Engineer: How does a small protein grip a surface where hydrophobic side chains lie among charges and exposed backbone groups that need hydrogen bonds? That is the problem at this site on 4-hydroxy-4-methyl-2-oxoglutarate aldolase from Pseudomonadota.

The target sequence is: MSGPVIYRRVNRPDPALIAAAAECAMADLHEALGPVAGRMGLMSPRMRPLLPGKRIAGPAVTAFCAPADNLMMHQALYLAEPGDVLVVTVRGEDCGAQWGDTAAAYAKNKGLAGIVVEGGIRDIDGLRALESPVWSTAISPAHPDKAGAGVVNAPIVCDGVLVRPGDVIVADGDGVLVIPKERLAEVVETAQKRMRNEEEAAKKIAAGAHPFEMMQLDKTIEKLAIPLHDTAWDD

The starting minibinder, 84 residues long, is: MRRLLAFLLEYIRIAIFVQGDPDDGARYLYRLAREFYRAGEYREAVEVLRELADYYAAYRRRQGATYQERRALERIYFLLDALS

Co-folded model of the target and the binder:
């Protein structure tokens, strides 16, 4: 049975591709993954940003922590490089915070792009003052232990999504998307094409075109054969 | 196809062996089946998902499948049969 493990290195995608992904809208990257992979790579709605207006993209460095513990998070943070996104999950019920303002201050000095925590964060006022780019599923003031074995820089499951070290994390106000590193180039190319098409559509909308008609939704409604009344419901 | 199978197997190994959540693999497989259905790719998905469900069931049988895993697999097979 596989047990605790720490890998000190991460094989990261081309930084230029990550920078290009950072310029793409979250929705376009999601669509570019395709209808299945785009949904399966998206973390749950409960994974929320602490700060408005933050947007990050970077290669994943991963940690799986023991219950109510953050030792593995600290080890992963120590090994992380500038521009990385730290992705943390914890076993079982979460009685402690995996992230707080001390770790955030160190991460800021290191140039960490941000952190995604399926678990607890604390020191909310301090995190806001540092402008720490953090997404989490819970907030808890509870002090975590620093004694438990777990995983660093190996594949993990975080908030229902497989995250392998070096996969590209994109996070903003909409949520957190994981792009497998081997698909990064194709996803970026497809997302960029979508953005160009959307720019053309935006010009038509600005000129008065109705999105309902542009998407031919009238035809879609017609196919459903829904009874249609040109009245108010209470006439 | 081979990429999707490899991905699912890795997810199951991590969820069960590394992270200790015996039910998470079955929930993931069911979620995957539903996303294929929503996407309208169900014909190809039925063959792939049946192979994956068979692999998962055999693997978990050796590990002592939980009640919730068996229930999830029943739902998966019911869905796959309805889509066939």
């Amino acid at each position: 049975m596989s047990g605790p493990v720490i890998y000190r290195r991460v094989n990261r995608p081309d930084p230029a591709l990550i920078a290009a992904a950072a310029e793409c809208a979250m929705a376009d990257l999601h669509e570019a993954l395709g209808p299945v992979a785009g949904r399966m790579g998206l973390m749950s709605p409960r994974m929320r940003p602490l700060l408005p207006g933050k947007r990050i993209a970077g290669p994943a460095v991963t940690a799986f922590c023991a219950p109510a513990d953050n030792l593995m998070m600290h080890q992963a943070l120590y090994l992380a490089e500038p521009g990385d996104v730290l992705v943390v999950t914890v076993r079982g019920e979460d009685c402690g915070a995996q992230w707080g303002d001390t770790a955030a201050a160190y991460a800021k000095n290191k140039g960490l792009a941000g952190i995604v925590v399926e678990g607890g964060i604390r020191d909310i006022d301090g995190l806001r003052a540092l402008e720490s780019p953090v997404w989490s599923t819970a907030i808890s003031p509870a002090h975590p232990d620093k004694a438990g074995a777990g995983v660093v820089n190996a594949p993990i499951v975080c908030d229902g999504v497989l995250v392998r070290p070096g996969d590209v994390i994109v996070a903003d106000g909409d949520g957190v998307l994981v792009i497998p590193k081997e698909r990064l180039a194709e996803v970026v190319e497809t997302a960029q094409k979508r953005m160009r098409n959307e720019e053309e559509a935006a010009k038509k909308i600005a000129a008065g075109a109705h999105p309902f008609e542009m998407m031919q939704l009238d035809k879609t409604i017609e196919k459903l054969a829904i009874p249609l009344h040109d009245t108010a419901w209470d006439d | 196809m081979r990429r999707l199978l490899a991905f699912l197997l890795e997810y199951i190994r991590i969820a069960i062996f590394v992270q200790g959540d015996p039910d998470d693999g079955a929930r993931y497989l069911y979620r995957l089946a539903r996303e294929f259905y929503r996407a309208g790719e169900y014909r190809e998905a039925v063959e792939v998902l049946r192979e994956l469900a068979d692999y998962y069931a055999a693997y978990r049988r050796r590990q002592g499948a939980t009640y919730q895993e068996r229930r999830a697999l029943e739902r998966i097979y019911f869905l796959l049969d309805a889509l066939s």

Analyst: None of these binders has been made or assayed, so every structure and outcome is a prediction.

Engineer: Each step mutates the best design so far. What does Glu44Arg, in the binder's third helix, do?

Analyst: It is predicted to bind far better, and is carried forward. Neither residue steadily touches the target, so the effect is presumably indirect. The pose shifts: binder Glu10 gains a salt bridge to target Arg164, binder Tyr11 reaches target Met40, and the binder's Gly20 backbone hydrogen-bonds to target Arg91. Binder Tyr28 and Arg31 leave Met40.

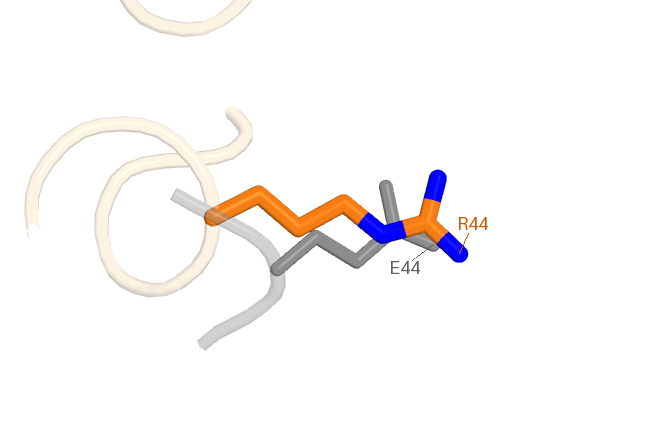
Glu44Arg with the old binder laid onto the new pose, old side chain gray and new orange; target residues, blue in close-ups, are too distant to draw. Dashes in these pictures mark polar contacts in a single prediction; a bond that most other predictions lack is treated as absent in the text.

Engineer: What about Phe17Ile, in the first helix?

Analyst: The calculation strongly disfavors it, finding no reliable binding pose. Phe17 has no stable target contact to lose, so the contacts don't explain this.

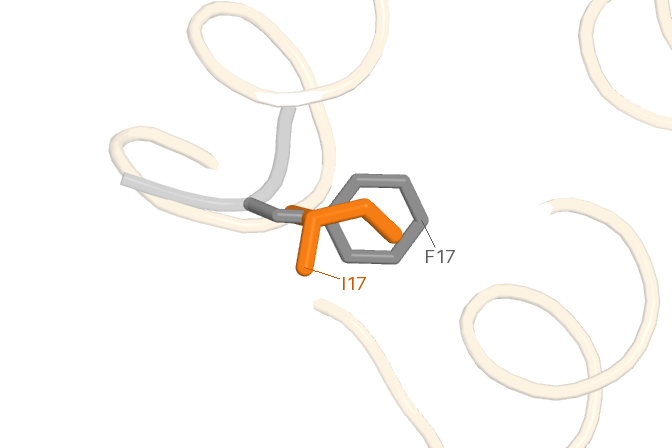
Phe17Ile laid onto the earlier pose, with no target residue near enough to draw.

Engineer: And Glu10Gln, Thr66Glu and Arg75Asp together?

Analyst: Predicted binding is much worse, and the pose is uncertain. Before mutation, Glu10 pairs with target Arg164, loop residue Thr66 rests against target Glu93, and Arg75, in the fourth helix, hydrogen-bonds to the target backbone at Met40, Leu42 and Gly160. Acids plausibly suit neither a neighboring glutamate nor backbone carbonyls, though no mutation is isolated.

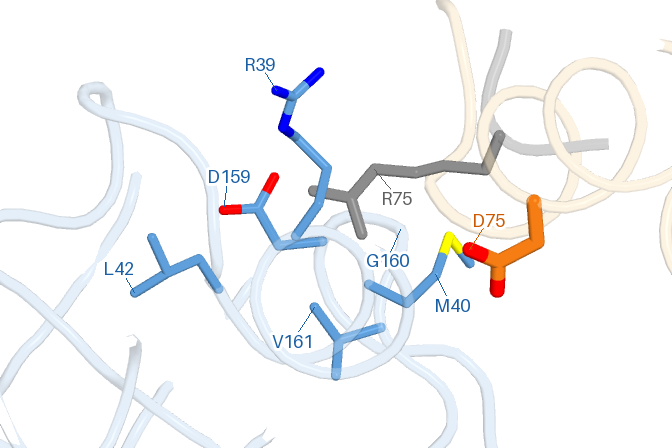
Arg75Asp laid onto the earlier pose, near target Met40, Leu42 and Gly160.

Engineer: How do Tyr11Lys, Val18Thr and Gln19Trp fare in the first helix?

Analyst: The modelled interaction gets weaker, in a different pose. Tyr11 had lain against target Met40, Val157 and Leu162, Val18 had bonded through its backbone to target Arg91, and Gln19 had met target Phe64 and Val157. None of the replacements keeps a steady contact.

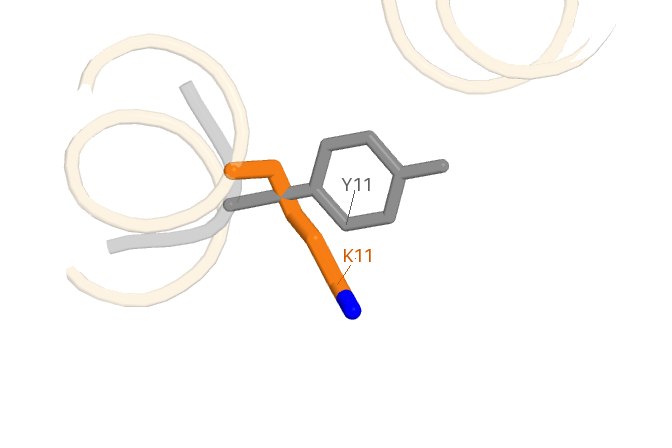
Tyr11Lys with the old binder laid onto the new pose, and no target residue in drawing range.

Engineer: What happens with Arg75Trp alone?

Analyst: It is predicted to bind worse. Tryptophan lies against target Arg39, Met40 and Gly160 but makes none of arginine's bonds to the backbone. Packing apparently cannot replace them.

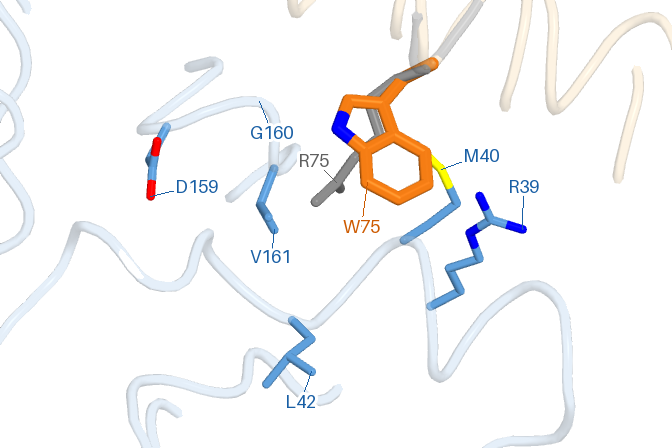
Arg75Trp beside target Arg39, Met40 and Gly160.

Engineer: And Gln19His?

Analyst: The modelled interaction gets much weaker. Histidine keeps glutamine's contacts with target Phe64, Arg91 and Val157, and adds Ile156, so the contacts leave the loss unexplained.

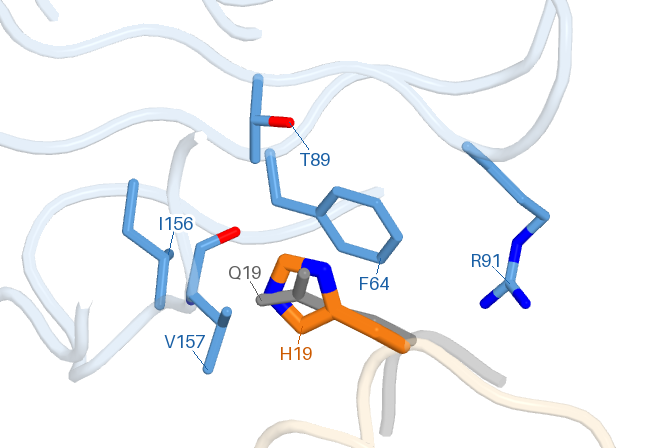
Gln19His among target Phe64, Arg91, Ile156 and Val157.

Engineer: Suppose the step combines Leu4Val, Glu10Asp and Arg75Gln.

Analyst: That is heavily disfavored by the calculation. In the first helix, Val4 loses a glancing touch on target Val36, while the shorter Asp10 keeps the salt bridge but leaves target Leu162. Gln75 bonds to target Arg39 and the Gly160 backbone, but no longer to the Met40 or Leu42 backbone. Any of these could contribute.

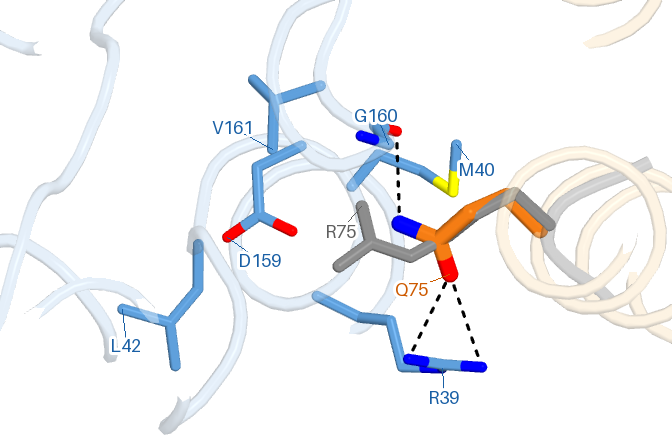
Arg75Gln with target Arg39, Met40, Leu42 and Gly160.

Engineer: What of Thr66Tyr with Phe78Trp and Leu79Ala in the fourth helix?

Analyst: This design is predicted to bind far worse. Tyr66 touches target Gly92 instead of Glu93. Phe78 had covered target Val36, Arg39 and Met40; tryptophan keeps only Arg39, and Ala79 loses leucine's contact with Met40. Uncovering that hydrophobic patch is one likely cost.

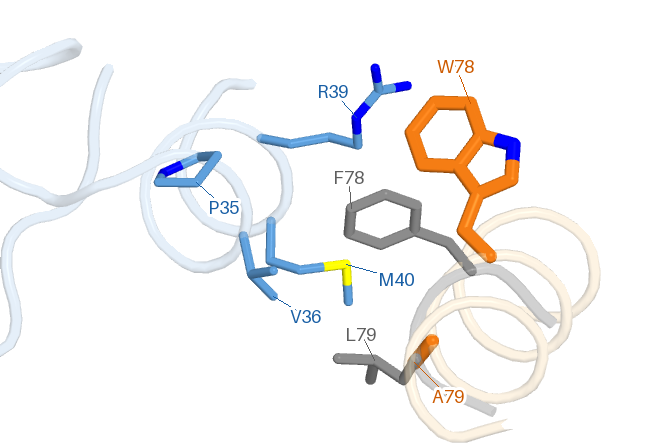
Phe78Trp and Leu79Ala near target Val36, Arg39 and Met40.

Engineer: And Tyr11Ser, Arg13Tyr and Arg71Val?

Analyst: Computed binding weakens sharply. Tyr13 gains a hold on target Met1, but Ser11 only grazes the surface tyrosine covered and loses its bond to target Gly160. In the fourth helix, Val71 cannot reproduce arginine's salt bridge and hydrogen bond to target Asp159. The losses seem to outweigh the gain.

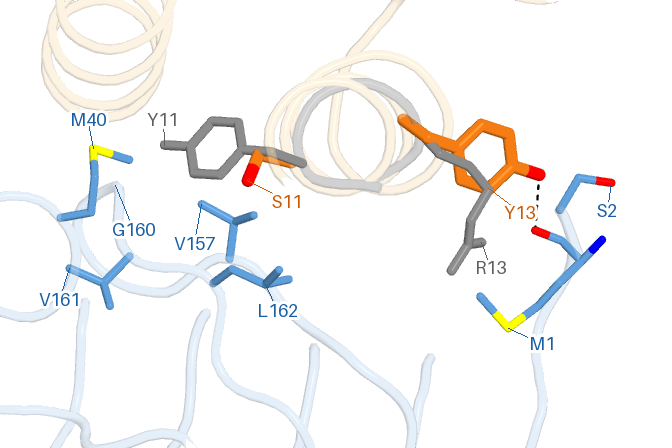
Tyr11Ser and Arg13Tyr with target Met1, Val157, Gly160 and Leu162.

Engineer: What does Thr66Lys do by itself?

Analyst: The calculation strongly disfavors it. Lysine loses threonine's contact with target Glu93 despite the complementary charge, and binder Arg71 loses its bonds to target Asp159. This loop may help position the following helix.

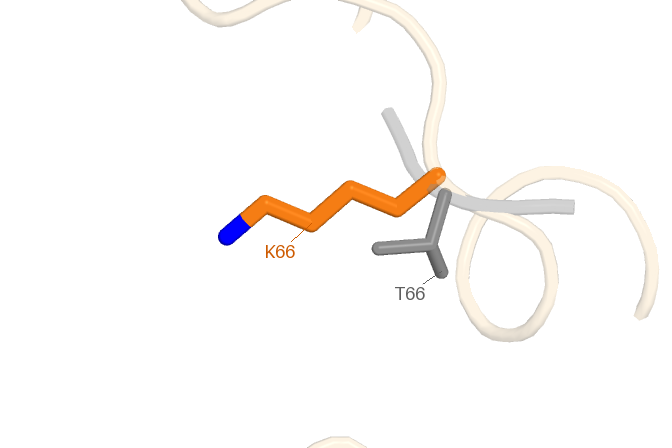
Thr66Lys with the old binder laid onto the new pose, and no target residue close enough to show.

Engineer: How about Gly20Glu, Thr66Arg and Gln68Ile?

Analyst: They are predicted to bind worse. Glu20, in a loop, loses glycine's backbone bond to target Arg91, while Arg66 stays against target Glu93. Ile68, in the fourth helix, trades glutamine's bond to target Val90 for contacts with Glu93. Binder Arg71 again loses its bonds to target Asp159, which may contribute.

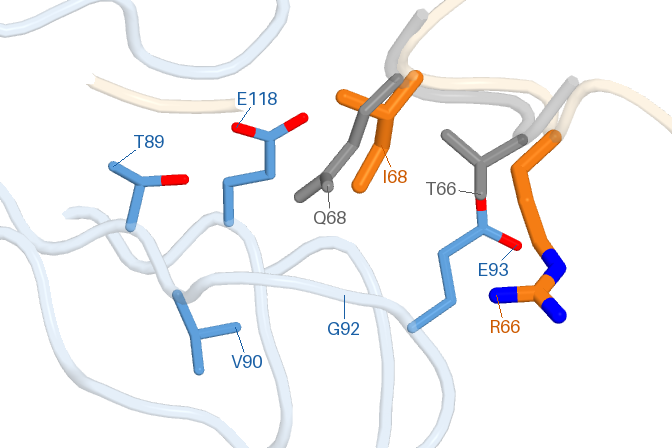
Gln68Ile and Thr66Arg near target Val90, Glu93 and Glu118.

Engineer: What follows from Ile14Val, in the first helix?

Analyst: A much weaker modelled interaction. Isoleucine spans target Pro155, Ile156 and Val157, whereas valine here reaches only Pro155. The pose shifts, separating binder Glu10 from target Arg164 and binder Tyr11 from target Met40. Despite new contacts elsewhere, that rearrangement may matter more than the missing carbon itself.

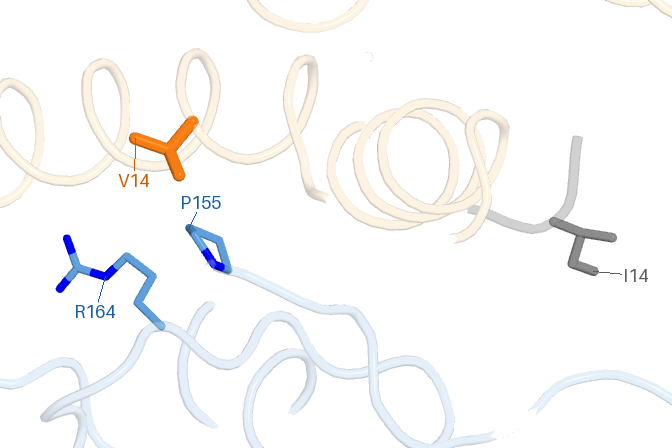
Ile14Val with the old binder laid onto the new pose, beside target Pro155 and Arg164.

Engineer: And Val18Ile, Phe78Trp and Leu79Lys?

Analyst: Predicted binding is far worse. The mutated positions keep their partners, though binder Arg71 loses its bond to the target's Asp159 backbone. Charged lysine against target Met40 may be costly, but the contacts explain little.

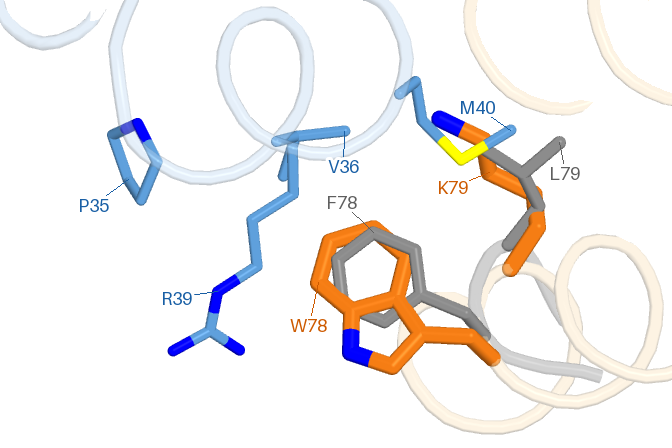
Phe78Trp and Leu79Lys beside target Val36, Arg39 and Met40.

Engineer: What if Ile14Val comes with Tyr42Asp and Arg61Ala in the third helix?

Analyst: The combination is disfavored by the calculation. Val14 keeps isoleucine's partners and adds target Leu162, while positions 42 and 61 have no steady contact before or after. The pose shifts, however, breaking binder Glu10's salt bridge and binder Tyr11's bond to target Gly160, a plausible source of the penalty.

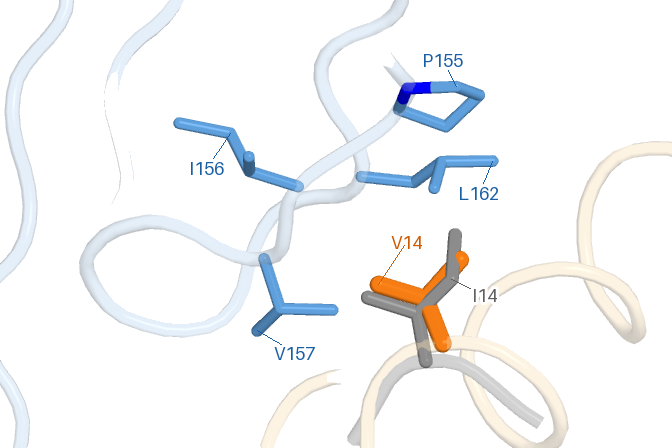
Ile14Val against target Pro155, Ile156, Val157 and Leu162.

Engineer: How does Arg75Tyr compare?

Analyst: The modelled interaction gets weaker. Tyrosine touches target Met40, Gly160 and Val161 and retains the bond to the Leu42 backbone, but loses those to Met40 and Gly160. As with tryptophan, a ring seems a poor match for these backbone groups.

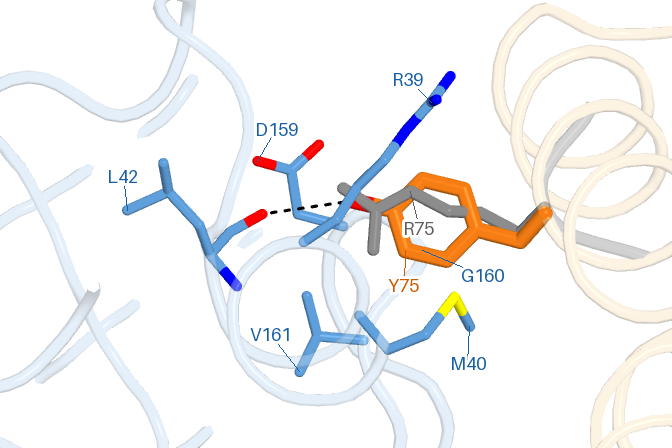
Arg75Tyr among target Met40, Leu42, Gly160 and Val161.

Engineer: And Tyr11Trp?

Analyst: It is predicted to bind much worse. Tryptophan preserves the packing and adds target Val161, but the hydrogen bond to the target's Gly160 backbone disappears. That suggests tyrosine's hydroxyl matters alongside its ring.

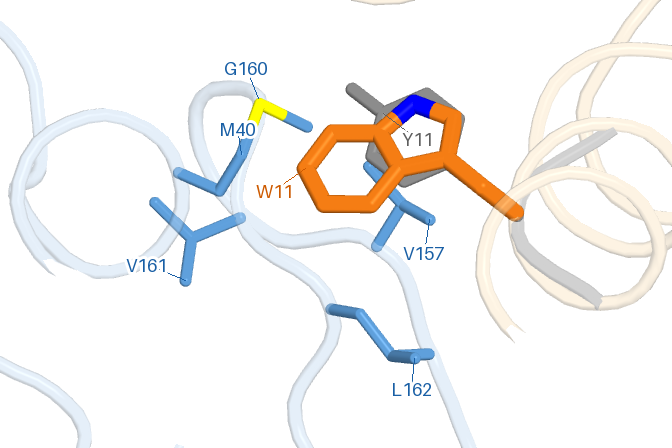
Tyr11Trp with target Met40, Val157, Gly160 and Leu162.

Engineer: What about Leu4Phe, Ile14Val and Arg75Asn?

Analyst: This step is favored by the calculation, and all three mutations are kept. Phe4 rests on target Val36, which leucine only brushed. Val14 covers target Pro155, Ile156 and Val157 and adds Leu162. Asn75 still touches target Met40 and bonds to the Gly160 backbone, giving up arginine's other hydrogen bonds. Binder Tyr30 also reaches target Met1, and binder Gln68 bonds to target Gly92. Fuller hydrophobic packing may help, but no single mutation can take the credit.

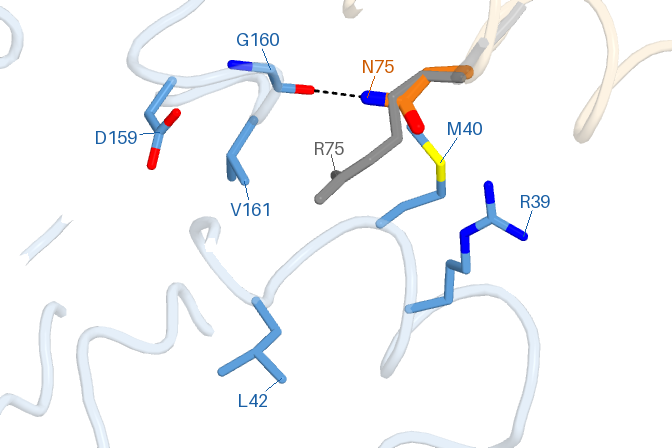
Arg75Asn beside target Met40, Leu42 and Gly160.

Engineer: Which design is best overall?

Analyst: The one carrying Leu4Phe, Ile14Val, Glu44Arg and Arg75Asn. It has a confidently modelled interface and is predicted to bind far better than the start.

Its sequence is: MRRFLAFLLEYIRVAIFVQGDPDDGARYLYRLAREFYRAGEYRRAVEVLRELADYYAAYRRRQGATYQERRALENIYFLLDALS

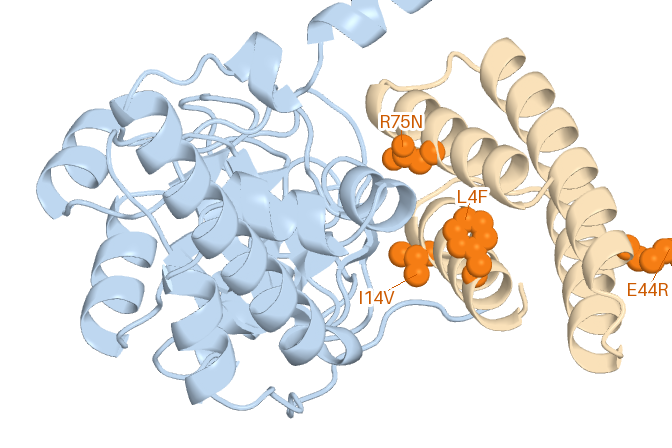
The final complex, target pale blue and binder pale orange, with side chains that differ from the start as orange spheres.

Engineer: So what does this target want from a binder?

Analyst: The predictions favor hydrophobic packing edged with hydrogen bonds to backbone, mainly from the binder's first and fourth helices. Binder Phe7, Tyr11 and a branched hydrophobic residue at 14 cover the target around Val157 and Leu162, while binder Phe4, Phe78 and Leu79 cover the patch at target Val36 and Met40. Tyrosine at binder position 11, glutamine at 19 and 68, and a donor at 75 that reaches target Gly160 satisfy the target's backbone. Binder Glu10 and Arg71 pair with target Arg164 and Asp159, and binder Arg44 is favored away from the interface.

In the binder, the predictions argue against rings at 75, tryptophan at 11, isoleucine at 17, histidine at 19 and lysine at 66. They also favor judging mutations in context: Val14 is strongly disfavored alone, yet belongs to the best design alongside Phe4 and Asn75.